A lone arginine stands among aspartates on one face of the target, a Streptomyces acyl carrier protein, near an alanine-rich helix. The binder is a nanobody. Every structure and binding effect described here is inferred by computation, not observed.

Target sequence: MNGTSETYDRLVDLLVDRFEVDRAEIAPDTRFEDLDMDSLFLVELLLVIQSEFKADIGEDAATPGDTVAAVAALIEGRRPLTSPGAGAAAATGDRA

Starting nanobody: EVQLVESGGGLVQAGGSLRLSCVASGITISESQLAWYRQPPGNERDWVATIVRNFILYADSVKGRFTVSRDNAKNTLYLQMNSLEPEDTATYYCWDNDHEIWGQGTLVTVSS

A model of the two together, with the target as the first chain:
Amino acid sequence: MNGTSETYDRLVDLLVDRFEVDRAEIAPDTRFEDLDMDSLFLVELLLVIQSEFKADIGEDAATPGDTVAAVAALIEGRRPLTSPGAGAAAATGDRA
Amino acid sequence: EVQLVESGGGLVQAGGSLRLSCVASGITISESQLAWYRQPPGNERDWVATIVRNFILYADSVKGRFTVSRDNAKNTLYLQMNSLEPEDTATYYCWDNDHEIWGQGTLVTVSS
């Protein structure tokens, strides 16, 4: 799969480095359950994500049925509000 | 049954704009994890953007030019494509994560 983002790439690196996932198995549409991650592994992953990305995403923000790209979207939208445009695609001016 | 139907593709000049639609049935788009993908001629399918609830992630290659939005009343996902380039030529697909369903695709051709 071509097409990446910086947040997605960092999440992939985290999965490979900290959770020993084979990089070749990871794509934007890969579900965590496809990587044999159950709810307990995902809770651990979300805690590590919160620390590494400084994102307040909570322990139950995702499920094993979520894709890697979906979790990356949650990370991007849950970052601190020092950049209010990051999670505000709807604030483009025509949906106010 | 879940269905996704893309439309709005066509021929457009470089620098132009086009809005694609993905009409969903059998799901509620505000509660779904949806994505746009595209397949350039002779190439693999590329991820374009993912939307989950009110969070959106764009591929770097389209960030700033493409915008995803929803119309919940029409149960429709949109992809607004601005500043189109010939390399954006592809068949565009929407994808529903929970049901692993693709739409049929809509062809976008960007001419110089």

Numbering is sequential along each chain and follows no antibody scheme. Each mutant is made from the parent sequence, the best nanobody so far, and compared with it.

## Mutant 1

In the binder's CDR2, Val52, Phe55 and Leu57 lie along target residues Ala70 to Arg78, and Ala59 meets target Gly3. Do V52I, F55H, L57F and A59D favour binding or disfavour it?

They are predicted to disfavour it strongly. No reliable pose emerges, so no single change can be blamed.

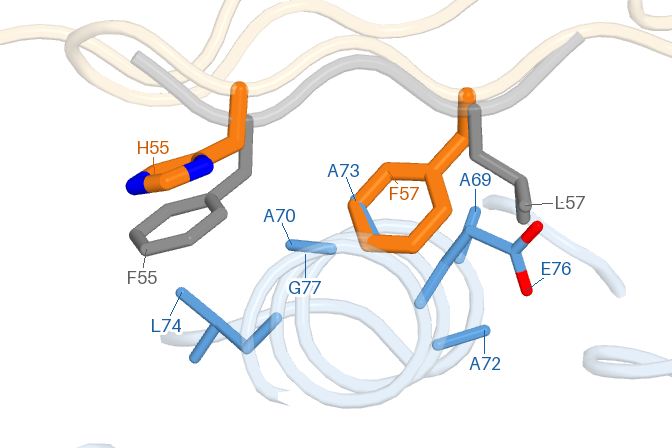
L57F and F55H are overlaid on the parent pose near target Ala73 and Leu74, with old side chains gray, new ones orange and target residues blue. These views use one predicted model apiece and draw its polar contacts as dashes; the description keeps to bonds found in a majority of the models.

## Mutant 2

Binder Thr50, Val52 and Phe55 cover target Ala69, Ala70 and Leu74, while Asn54 has no steady partner. Could T50D, V52S, N54D and F55V cost the binder some grip?

Yes, the predicted grip loosens greatly, leaving no trustworthy pose. Added charge and polarity may suit this nonpolar patch poorly.

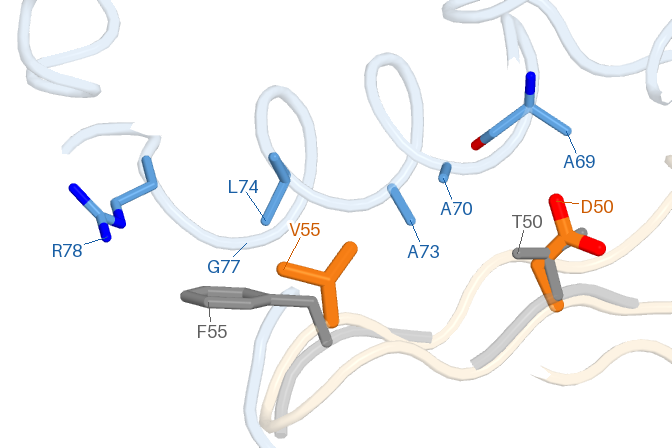
F55V and T50D are overlaid on the parent pose near target Ala69 and Leu74.

## Mutant 3

Binder Leu57 rests on target Ala72 and Ala73, and Ala59 on Gly3. In CDR3, Asn97 hydrogen-bonds to the target's Gly65 backbone and Glu100 pairs with its Arg31. Do L57Y, A59S, N97H and E100D render the binder less effective?

Yes, far less effective in the prediction. Its placement is too uncertain to show why.

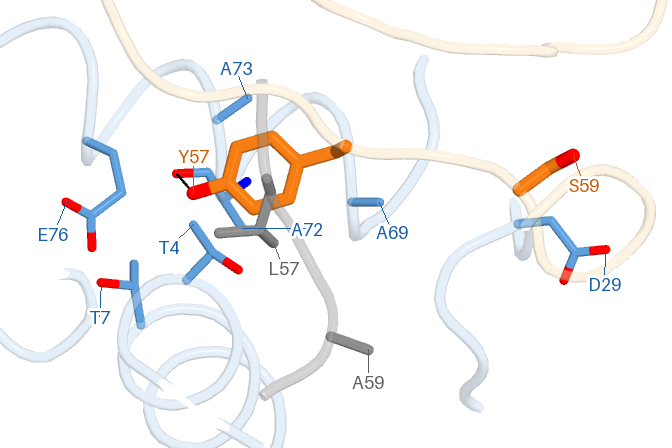
L57Y and A59S appear with target Thr4, Ala72 and Ala73.

## Mutant 4

Binder Phe55, Ala59 and Asn97 contact target Leu74, Gly3 and Gly65 respectively, and Tyr58 grazes target Ser5. Do F55L, Y58F, A59P and N97G favour binding or disfavour it?

Neither, the prediction suggests, and they are not kept. In a different pose, Leu55 packs against target Ala69, Ala72 and Ala73, and Phe58 bonds backbone to backbone with target Gly3. These gains may offset the contacts lost at Pro59 and Gly97.

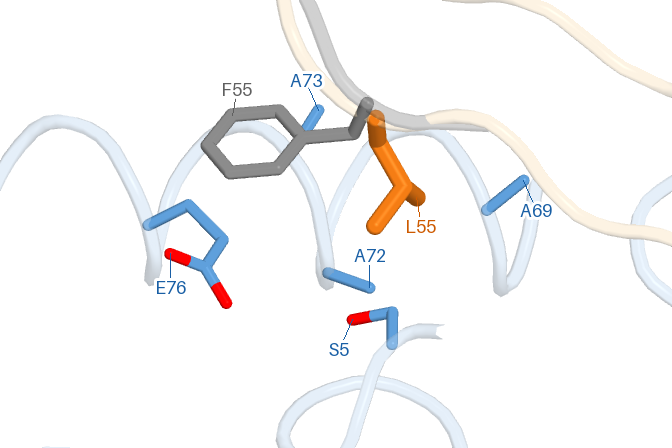
F55L appears near target Ala69 and Ala72, with the parent overlaid on the new pose.

## Mutant 5

Gln33 in CDR1 hydrogen-bonds to target Asp66, Phe55 and Leu57 share target Ala73, and Tyr58 brushes target Ser5. Could Q33Y, F55H, L57Y and Y58Q weaken the binder's hold?

Yes, the modelled hold weakens sharply. With no dependable pose, the cause stays open.

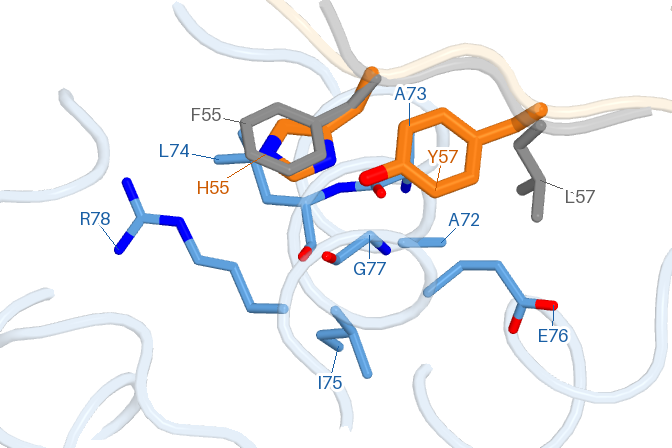
L57Y and F55H are overlaid on the parent pose near target Ala73 and Glu76.

## Mutant 6

Binder Asn54 lacks a lasting contact, whereas Asn97 sits against target Gly65 and Thr67. Do N54H and N97Y make the binder less effective?

Yes, it is computed to be much less effective, with no settled placement. Tyrosine may be too bulky beside this target loop, though its effect is not isolated.

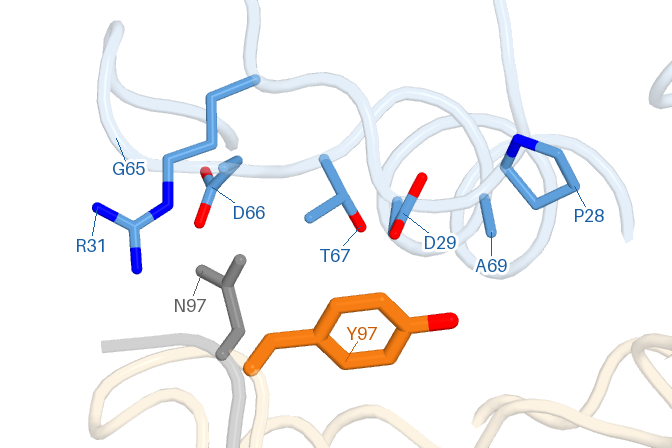
N97Y appears with target Arg31, Gly65 and Thr67.

## Mutant 7

Binder Asn97 bonds to the target's Gly65 backbone and leans on its Thr67. Does N97S favour binding or disfavour it?

It favours predicted binding and enters the parent sequence. Ser97 only grazes target Arg31 and Thr67, and Gln33 loses its hydrogen bond to target Asp66. These losses do not explain the gain, but a smaller side chain may fit the loop more easily.

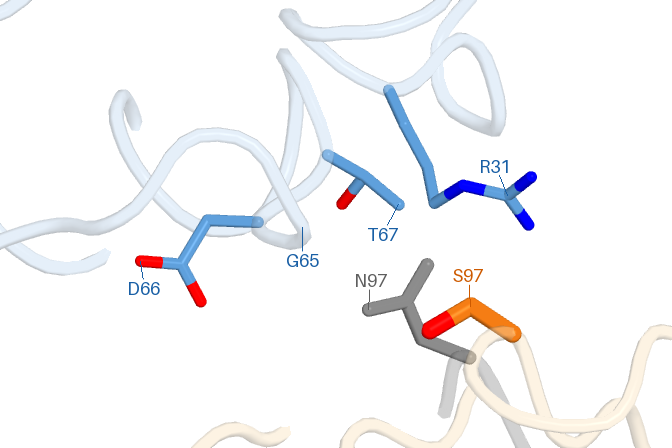
N97S appears with target Arg31, Gly65 and Thr67.

## Mutant 8

Binder Thr50 rests on target Ala69, while binder Asp98 has no steady partner. Could T50D and D98E cost the binder some grip?

Yes, the computed grip loosens greatly. Asp50 still meets Ala69 and Glu98 gains a backbone hydrogen bond with target Arg31, but Gln33 loses its bond to the target's Thr67 backbone and framework Trp47 leaves Ala69. Burying a charge against alanine is a plausible cost.

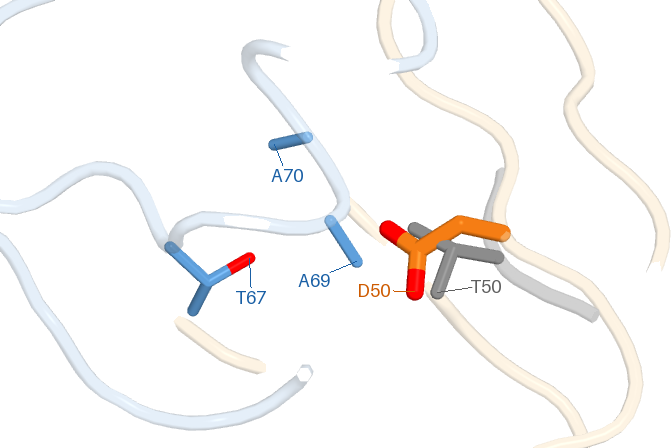
T50D appears with target Thr67, Ala69 and Ala70.

## Mutant 9

Binder Gln33 and Arg53 bond to the target backbone at Thr67 and Ala61, Phe55 spans target Ala73 to Arg78, and Tyr58 skims target Ser5. Do Q33H, R53N, F55N and Y58H render the binder less effective?

Yes, far less so by prediction. His33 bonds to target Asp66 and His58 still skims Ser5, but Asn53 disengages, Asn55 keeps only target Gly77, and binder Lys63 loses its salt bridge to target Glu76. Reduced helix coverage and lost backbone bonds probably contribute.

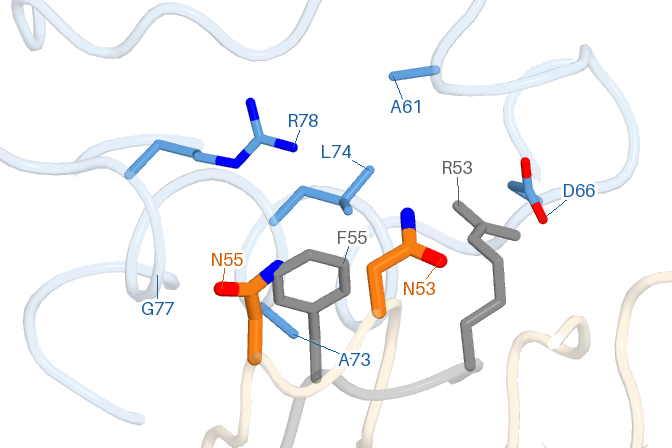
F55N and R53N appear with target Ala61, Leu74 and Gly77.

## Mutant 10

Binder Asn54, Ile56 and Ser97 make only glancing contacts, while Glu100 pairs with target Arg31. Do N54I, I56F, S97M and E100R help binding or hinder it?

They are predicted to hinder it severely, leaving no credible pose. Methionine may crowd the space that serine fits, but any of the changes could matter.

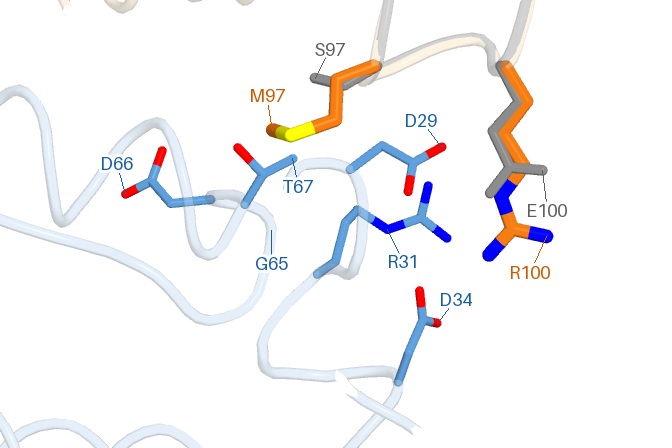
S97M and E100R are overlaid on the parent pose near target Arg31, Asp34 and Thr67.

## Mutant 11

Binder Arg53 bonds to the target's Ala61 backbone, and binder Asp98 is unengaged. Could R53G and D98N loosen the binder's grip?

Yes, the expected grip is much looser. The pose differs, and neither new residue holds a steady contact. Losing the arginine's anchor is a likely contributor.

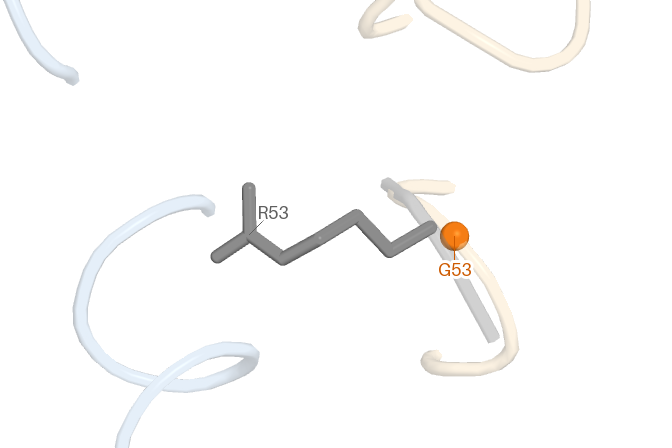
R53G is shown with the parent overlaid on the new pose and no target residue close enough to draw.

## Mutant 12

Binder Ile56 just reaches target Ala73, and Glu100 forms a salt bridge with target Arg31. Do I56W and E100R render the binder less effective?

No, it is predicted to be more effective, and both join the parent sequence. Trp56 packs against the target's tail at Arg95 and Ala96. Arg100 pairs with target Asp34 despite the like charge of Arg31 nearby, and Arg53 gains a salt bridge to target Asp66. Either the packing or the charge pairing could account for the gain.

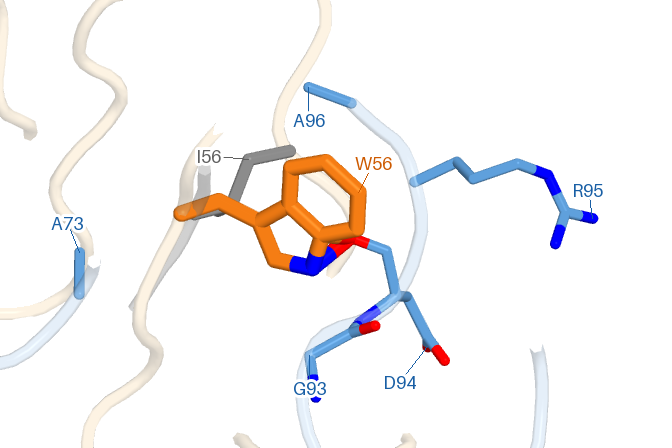
I56W appears with target Ala73, Arg95 and Ala96.

## Mutant 13

Binder Gln33 hydrogen-bonds to the target backbone at Gly65 and Thr67 and lies against Asp66. Does Q33E favour binding or disfavour it?

It strongly disfavours modelled binding. Glu33 bonds to target Thr67, but in a different pose. Glutamate has glutamine's shape without its hydrogen-bond donor, so it probably fails to satisfy backbone carbonyls while also repelling Asp66.

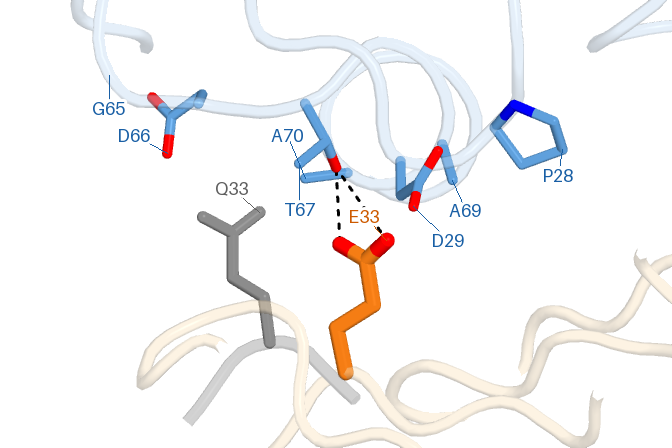
Q33E appears with target Gly65, Asp66 and Thr67.

## Mutant 14

Binder Trp95 rests on target Asp29, while binder Ile51, Tyr58 and Ser97 make only light contacts. Could I51N, Y58R, W95Y and S97T cost the binder some grip?

Yes, the predicted grip slackens greatly. Thr97 engages target Arg31 and Thr67, but Asn51 and Arg58 offer little, Tyr95 scarcely reaches Asp29, and framework Tyr37 loses its bond to that residue's backbone. Weaker contact around Asp29 may contribute, but does not settle the cause.

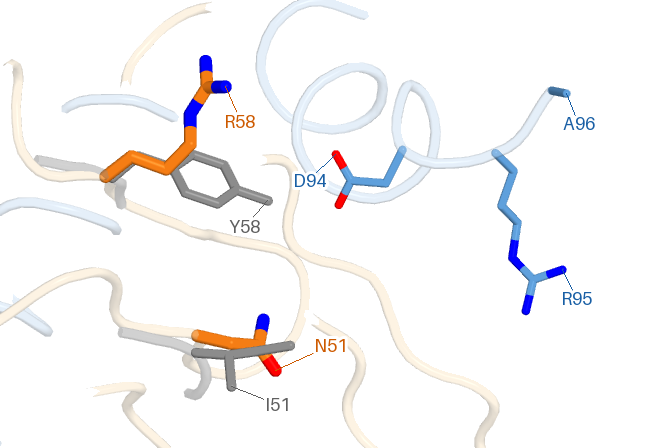
Y58R and I51N appear with target Asp94, Arg95 and Ala96.

## Mutant 15

Binder Gln33 holds the target backbone at Gly65 and Thr67, and Arg100 pairs with target Asp34. Do Q33E and R100E make the binder less effective?

Yes, its computed binding is far poorer. The pose differs, with Glu33 bonded to Thr67 and Glu100 again paired with target Arg31. That restored bridge apparently cannot compensate for losing the glutamine.

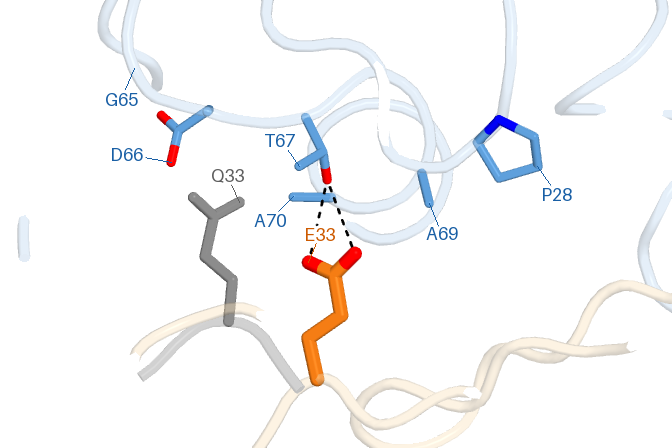
Q33E is shown beside target Gly65, Asp66 and Thr67.

## Mutant 16

Binder Gln33 bonds to the backbone on either side of target Asp66, and Ala59 touches target Gly3. Do Q33E and A59V favour binding or disfavour it?

They heavily disfavour it in the prediction. As the pose shifts, Glu33 bonds to target Thr67, Val59 finds no steady partner, and framework contacts with target Asn2 and Gly3 disappear. Q33E is the likely cause, given its effect alone.

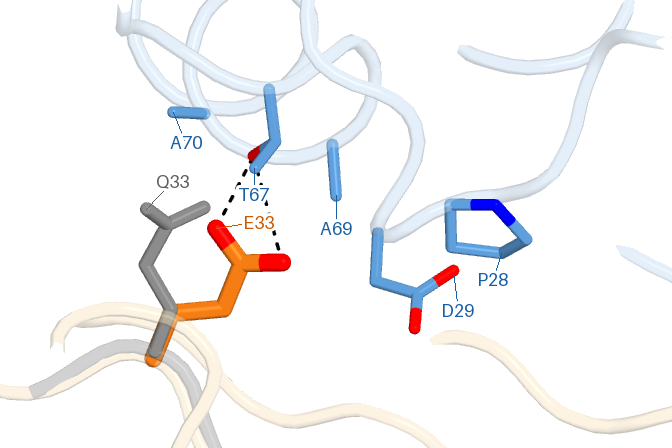
Q33E appears near target Asp29 and Thr67, with the parent overlaid on the new pose.

## Mutant 17

Binder Phe55 spans target Ala73 to Arg78, Ala59 and Trp95 meet target Gly3 and Asp29, and Asp98 grazes target Arg31. Could F55H, A59V, W95H and D98N cost the binder some grip?

No, the predicted grip tightens, and all four are kept. In a shifted pose, His55 packs against target Ala73 and Leu74, Val59 against Thr4 and His95 against Asp29, while Asn98 still grazes Arg31. Binder Tyr37 loses its bond to the Asp29 backbone. Shedding negative charge near an acidic surface may help, but no change can be credited alone.

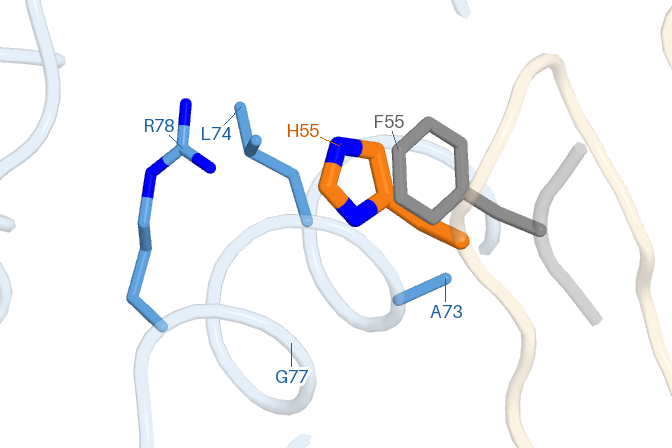
F55H appears with target Ala73, Leu74, Gly77 and Arg78.

## What this target wants

Mutant 17 is the best design overall and is predicted to bind far better than the start. It carries F55H, I56W, A59V, W95H, N97S, D98N and E100R.

Final nanobody: EVQLVESGGGLVQAGGSLRLSCVASGITISESQLAWYRQPPGNERDWVATIVRNHWLYVDSVKGRFTVSRDNAKNTLYLQMNSLEPEDTATYYCHDSNHRIWGQGTLVTVSS

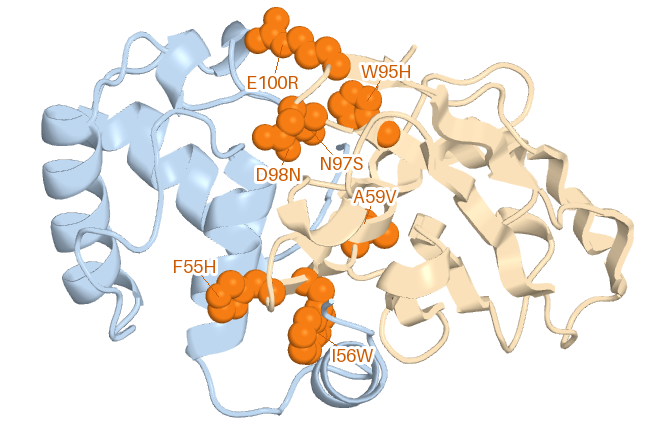
The final complex shows the target in pale blue and the binder in pale orange, with changed side chains as orange spheres.

The predictions most clearly favour glutamine at binder position 33, bonding to target Gly65 and Thr67, and a small serine at 97. They also support arginines at 53 and 100, facing target Asp66 and Asp34. The target helix appears to prefer uncharged packing from binder Thr50, Val52, His55 and Leu57, with Lys63 pairing with its Glu76. Binder Trp47, Val59 and Asp60 hold the target's N-terminal stretch, His95 meets target Asp29, and the large ring of Trp56 reaches the tail, now at target Ala90.

The predictions disfavour glutamate at binder position 33. Less certainly, because these changes come in groups, they also disfavour aspartate at 50, losing the arginine at 53 and bulky side chains at 97.